The target is the probable glycine cleavage system H protein.

Target sequence: MGGQVIEVEVAGVRFLLRKDLRYTESDEWARLEDGVATVGITDFAQKELKDIVGVELPEKGRKVKKGEAVATVESIKATADIYAPLSGEIVDVNEKLLDQPELINDDPYGEGWIFKIKVEDPGEFESLLTPEQYVESVRKRKE

Starting binder sequence: SLRAWQQEFARVFRILRMLRRWLAAQPDPGSPRARRIRDFLRKARAYLVELTARFIRWLRNGGNN

Predicted complex (target, then binder):
Amino acid sequence: MGGQVIEVEVAGVRFLLRKDLRYTESDEWARLEDGVATVGITDFAQKELKDIVGVELPEKGRKVKKGEAVATVESIKATADIYAPLSGEIVDVNEKLLDQPELINDDPYGEGWIFKIKVEDPGEFESLLTPEQYVESVRKRKE
Amino acid sequence: SLRAWQQEFARVFRILRMLRRWLAAQPDPGSPRARRIRDFLRKARAYLVELTARFIRWLRNGGNN
Repeated sequence: MGGQVIEVEVAGVRFLLRKDLRYTESDEWARLEDGVATVGITDFAQKELKDIVGVELPEKGRKVKKGEAVATVESIKATADIYAPLSGEIVDVNEKLLDQPELINDDPYGEGWIFKIKVEDPGEFESLLTPEQYVESVRKRKE
Repeated sequence: SLRAWQQEFARVFRILRMLRRWLAAQPDPGSPRARRIRDFLRKARAYLVELTARFIRWLRNGGNN
């Protein structure tokens, strides 16, 4: 899990980002390795949701398009849809989250990963937000 | 709306049931995992109390959204 960690503060919320990731405006992160993207929600998102007690994982083999709702995260007081950051095929899901969904709170960029997509179009990854662009996206929402 | 309230109460009760099941399934009631689940239960119960209070206020205001 190499990569520099950035800590930022927006509107009183401190959260971490990783420089080796790309991000979405709906608070997903993606790491692309050998044509497979690992996807989860950001440290900002898990802090806003607070205690995560459930997850609905997608089926392996499902074909998805960028922006399609793929998974659901449930905290005590909120439910959030998780959208595919990239088009492709779901090739893996983190089944540990069925028993330990709080891994998303504890380690959102590591053990809290949610699903993996075999990427159809690598160019879509280049269009995702950089860490700096993601910070600006959060700032705009909190203003 | 009354349906939105019913859906949220149902969700919270489902969470409470699930958490009780998880806790009962823990082999060691003193483990860090079991303590984390009890903390989730405490917070879910607190949220249910808060939700109930908000619902009562909504009823007193004529049930208008």

The structures and binding effects described here, however plausible, are computed predictions rather than measurements.

The first mutant combines Arg36Thr and Phe40Gln in the binder's second helix and is predicted to outperform the starting design. Thr36 gives up arginine's salt bridge to target Asp106 and only grazes Glu102. Phe40 lay against target Asp51, Val53 and Glu102, whereas Gln40 touches only Asp51. An amide may suit these acidic surroundings better than an aromatic ring, but the mutations are not separated. Both are carried forward into the running best.

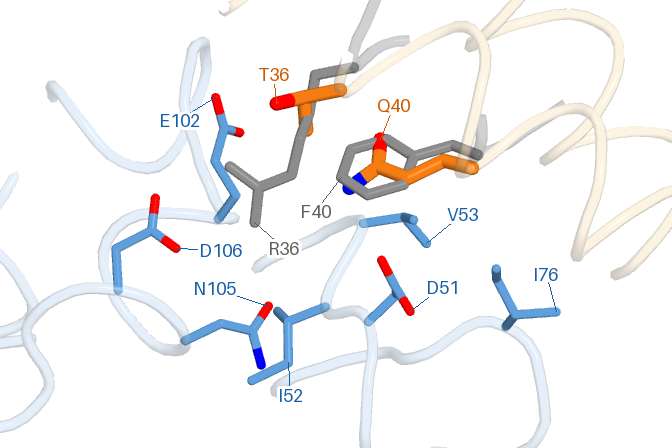
Phe40Gln and Arg36Thr near target Asp51, Val53, Glu102 and Asp106, with old side chains gray, new ones orange and target residues blue. The close-ups each come from a single predicted structure, whose polar contacts are dashed; the text counts only contacts that most of the models share.

Should Arg11Met be adopted in the first helix, the target is expected to be held far more weakly. Arg11 forms a salt bridge with target Glu74 and hydrogen bonds to the backbone of Ser75 and Ile76. Methionine can supply neither, which probably explains why the mutant has no reliable placement on the target.

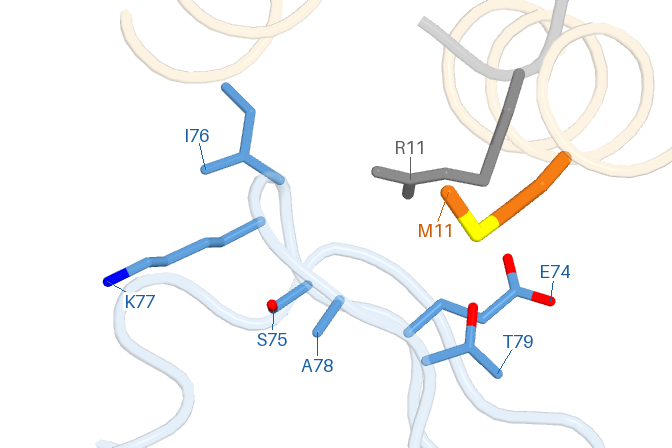
Arg11Met beside target Glu74, Ser75 and Ile76.

What Ile15Tyr and Glu50Lys do to predicted binding is weaken it greatly. Binder Ile15 rests on target Val53 and Glu74, and binder Glu50 pairs with target Lys77. The mutant's position is uncertain, so its contacts cannot be read. Crowding by the tyrosine, repulsion between the lysines, or both could be responsible.

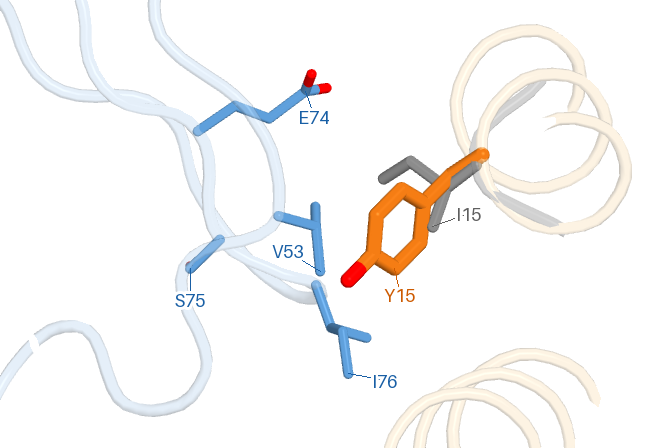
Ile15Tyr, overlaid on the earlier design's pose, near target Val53 and Glu74.

With Glu8Trp, the binder is predicted to fall far short of the running best, again without a dependable binding mode. Glu8, in the first helix, only brushes target Lys77, so lost contact explains little. The bulky indole may be hard to accommodate there.

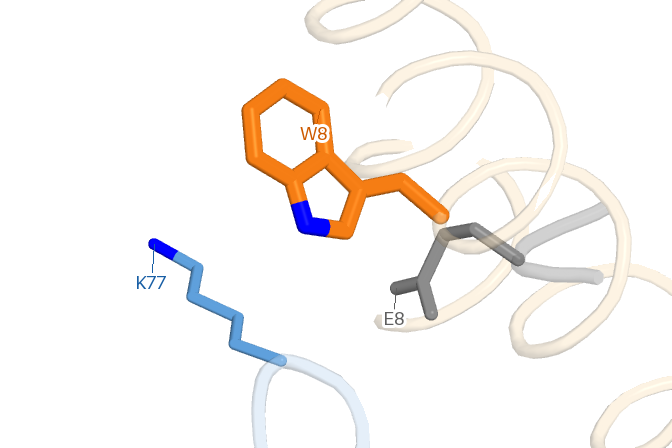
Glu8Trp near target Lys77.

Should Arg14Glu and Lys43Glu be adopted, the modelled hold on the target becomes much weaker. Binder Arg14 and Lys43 form salt bridges with target Glu74 and Asp51, respectively. Glu14 makes no lasting contact, and Glu43 lies against target Ile76 instead. Although binder Asp39 no longer sits close to the like-charged Asp51, reversing two complementary charges probably outweighs that relief.

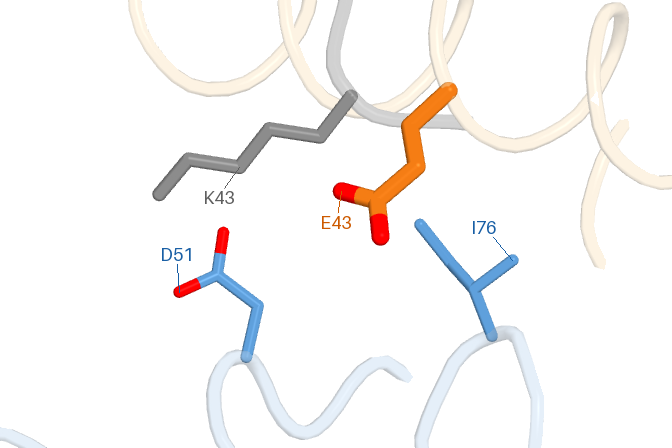
Lys43Glu beside target Asp51 and Ile76.

Together, Arg33Gln and Ala53Val weaken predicted binding. Arg33, in the second helix, hydrogen bonds to the backbone of target Asp99, lies against Gln100 and pairs with Glu102, while glutamine scarcely reaches this patch. Binder residue 53 has no steady contact in either form. Binder Arg11 gains contacts with target Lys77 and Ala78, but binder Glu50 loses its salt bridge. Losing Arg33 is the likelier cause, though it is not isolated.

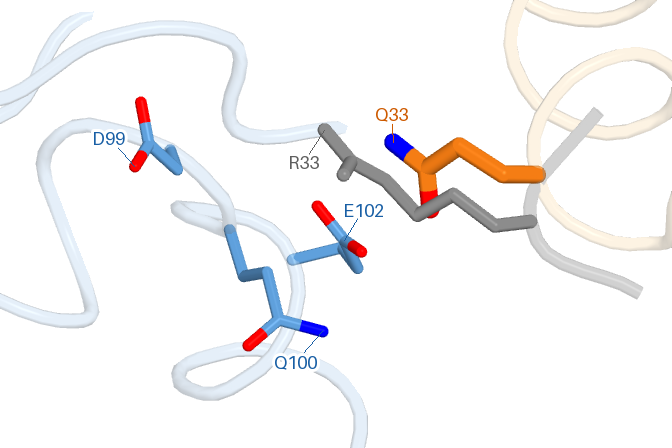
Arg33Gln beside target Asp99, Gln100 and Glu102.

With Arg54Glu, the binder is predicted to perform much like the running best. Neither side chain engages the target consistently, which may be why this charge reversal is tolerated. It is not retained.

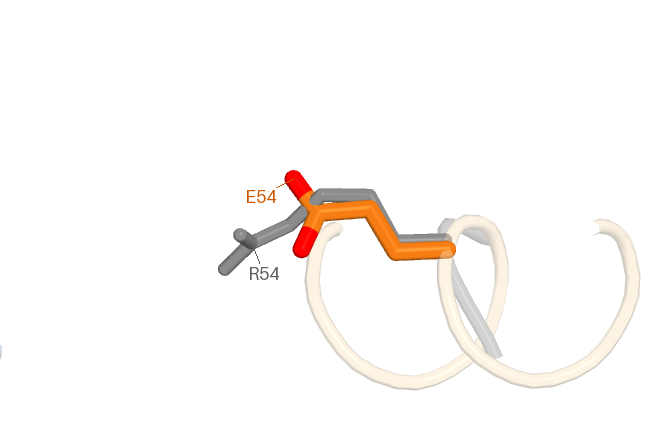
Arg54Glu, with no target residue close enough to be drawn.

Should Trp5His and Trp22Arg be adopted in the first helix, the target is expected to be held more tightly. Position 5 stays clear of the interface. Arg22 keeps tryptophan's contact with target Pro101 and adds a hydrogen bond to the backbone of Val53, a residue that binder Gln40 now also touches. That bond is a plausible source of the gain, although His5 may contribute. Both mutations join the running best.

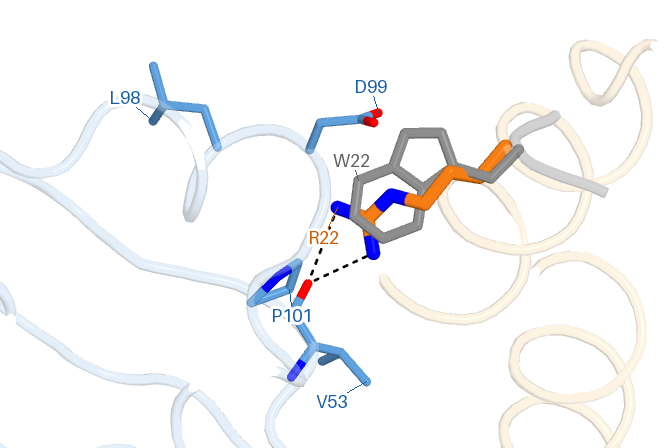
Trp22Arg beside target Val53 and Pro101.

Gln40Val and Glu50Trp leave predicted binding about as it is. Binder residue 40 exchanges contact with target Val53 for Asp51 and Ile76, while Trp50 forfeits the salt bridge to Lys77 and finds no partner. Binder Thr36 and Lys43 lose packing, and Asp39 is no longer near target Asp51. Gains and losses may cancel, and neither mutation is kept.

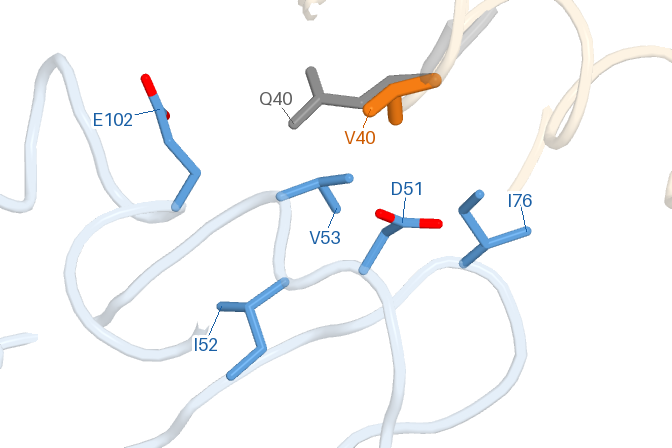
Gln40Val near target Asp51, Val53 and Ile76.

With Ala44Ile in the second helix, the binder is predicted to underperform the running best. Alanine hardly reaches target Ile76, whereas isoleucine packs against it. The added hydrophobic contact does not explain the decline, though the branched side chain may fit poorly.

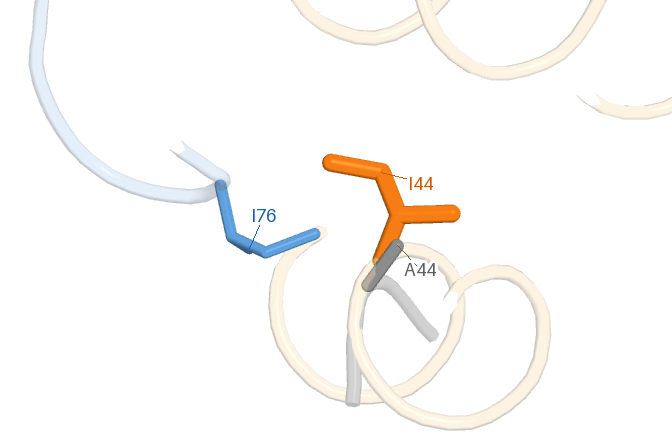
Ala44Ile beside target Ile76.

Should Thr36Arg be adopted, restoring the original residue, the modelled hold on the target tightens. Both side chains touch target Glu102, but arginine also reaches Asp106 to form a salt bridge. Binder Gln40 shifts from target Val53 to hydrogen bond with Asp51, and binder Lys43 trades packing on Asp51 for Ile76. A long cation appears to suit this acidic helix, suggesting that the first mutant gained in spite of Thr36. Arg36 is carried forward.

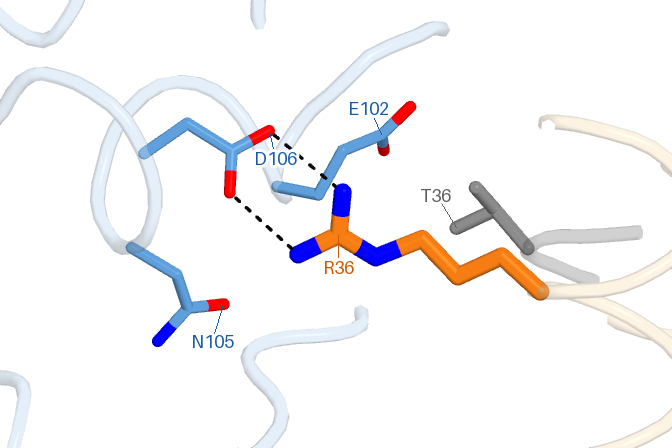
Thr36Arg beside target Glu102, Asn105 and Asp106.

What Arg14Lys and Arg36Asn do to predicted binding is weaken it. Despite keeping the charge, binder Lys14 does not sustain the salt bridge to target Glu74. Asn36 loses the bridge to Asp106 and only grazes Glu102, and binder Gln40 lets go of Asp51. Arginine's reach may matter at both positions, but their shares cannot be separated.

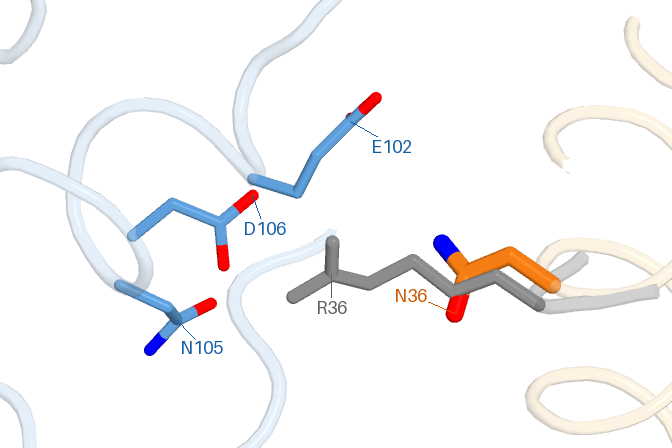
Arg36Asn beside target Glu102, Asn105 and Asp106.

With Arg11Leu, the binder is predicted to fare far worse than the running best. Arg11 here lies along target Glu74, Ala78 and Thr79 while making its salt bridge and backbone hydrogen bonds. Leucine retains only a faint contact with Glu74. As with methionine, a hydrophobic chain seems unable to replace the guanidinium's polar network.

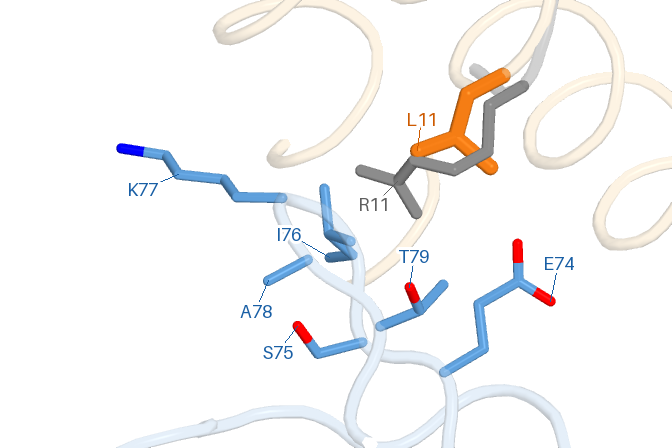
Arg11Leu beside the target segment from Glu74 to Thr79.

Should Arg22Tyr and Arg36Asn be adopted, the target is expected to be held far more weakly. Binder Tyr22 keeps neither the hydrogen bond to target Val53 nor the contact with Pro101. Asn36 again lacks the Asp106 bridge, and binder Gln40 again releases Asp51. The decline exceeds that of the earlier Asn36 mutant, which suggests that Arg22 matters, although neither mutation is tested alone.

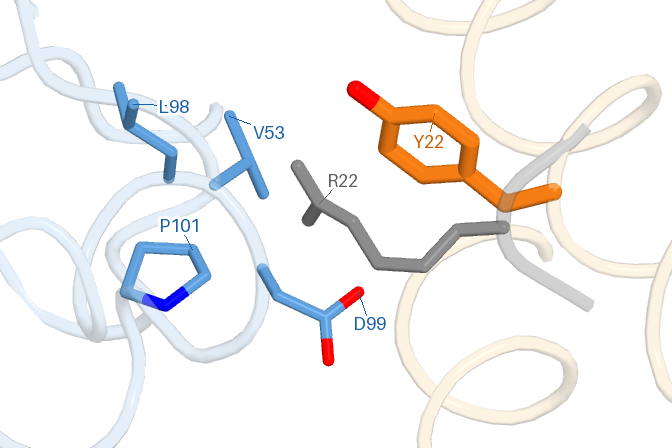
Arg22Tyr near target Val53 and Pro101.

In combination, Arg11Pro and Met18Leu weaken predicted binding. Pro11 loses arginine's network, scarcely meets target Glu74 and may disturb the binder's first helix. Leu18 only skims target Val53, against which methionine packs. The contacts do not explain why this decline is smaller than with methionine or leucine at position 11.

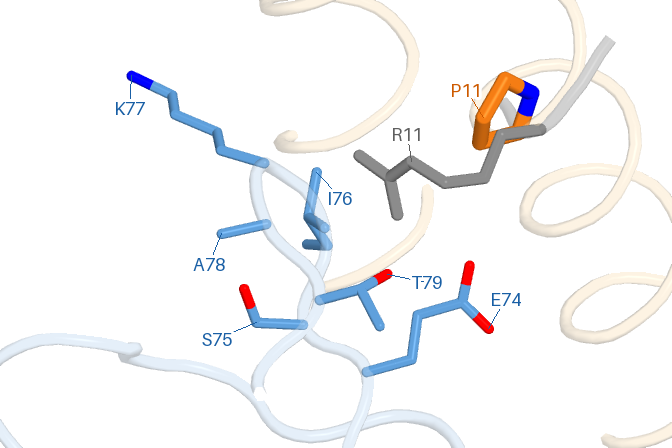
Arg11Pro beside target Glu74, Ser75 and Ile76.

With Glu8Asp and Glu50Gly, the binder is predicted to underperform the running best. Asp8 loses a marginal contact with target Lys77, and Gly50 loses the salt bridge to it. Binder Arg11 and Tyr47 gain hydrogen bonds to the Lys77 backbone, while binder Arg33 leaves target Gln100. Since the Trp50 mutant loses the same bridge without a net penalty, helix destabilization by glycine or the change at position 8 may be involved.

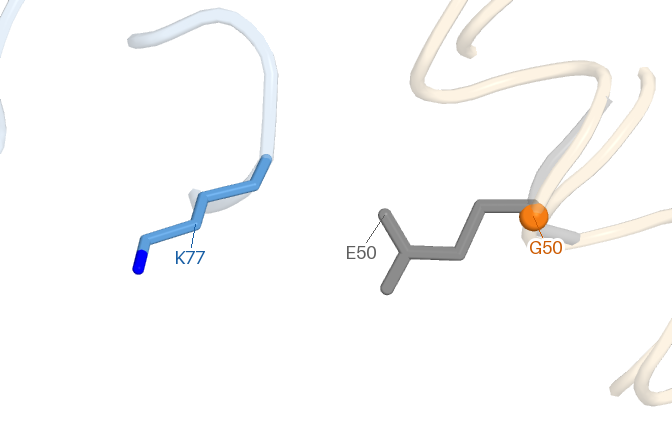
Glu50Gly near target Lys77.

The best design overall is therefore the Thr36Arg mutant, which differs from the start by Trp5His, Trp22Arg and Phe40Gln. It is predicted to bind far better than the starting design, with a confidently modelled interface.

Final binder sequence: SLRAHQQEFARVFRILRMLRRRLAAQPDPGSPRARRIRDQLRKARAYLVELTARFIRWLRNGGNN

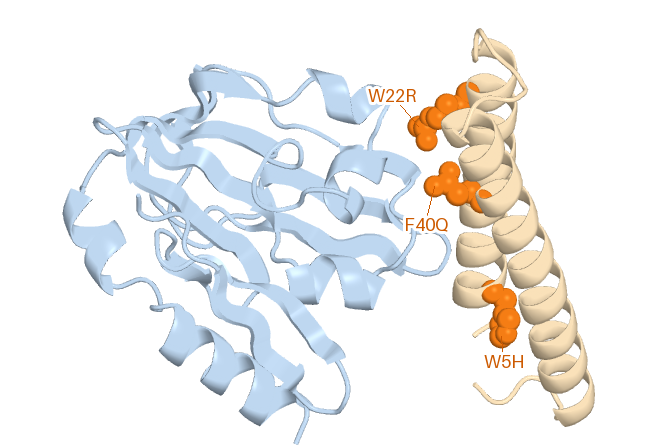
The final complex, with the target pale blue, the binder pale orange and side chains that differ from the start as orange spheres.

Against this target, the predictions favor long, positively charged side chains that reach carboxylates and exposed backbone. The clearest cases are binder Arg11, which engages target Glu74 and the backbone of Ser75 and Ile76, and binder Arg36, which reaches target Asp106. Evidence from paired mutations also supports binder Arg14 at target Glu74, Arg22 at the Val53 backbone, Arg33 at Asp99 and Glu102, and Lys43 at Asp51.

Between these anchors, the favored design covers target Val53 with the aliphatic binder residues Ile15, Met18 and Leu19, and lays Tyr47 against target Ile76 and Lys77. Binder Gln40 offers a hydrogen bond to target Asp51 and Glu50 pairs with target Lys77, although these two appear replaceable together. The predictions argue against hydrophobic replacements for binder Arg11, tryptophan at position 8 and isoleucine at position 44. With less certainty, they also disfavor acidic residues at 14 and 43, tyrosine at 15 or 22, and shortening the arginines that face the target's acidic patches.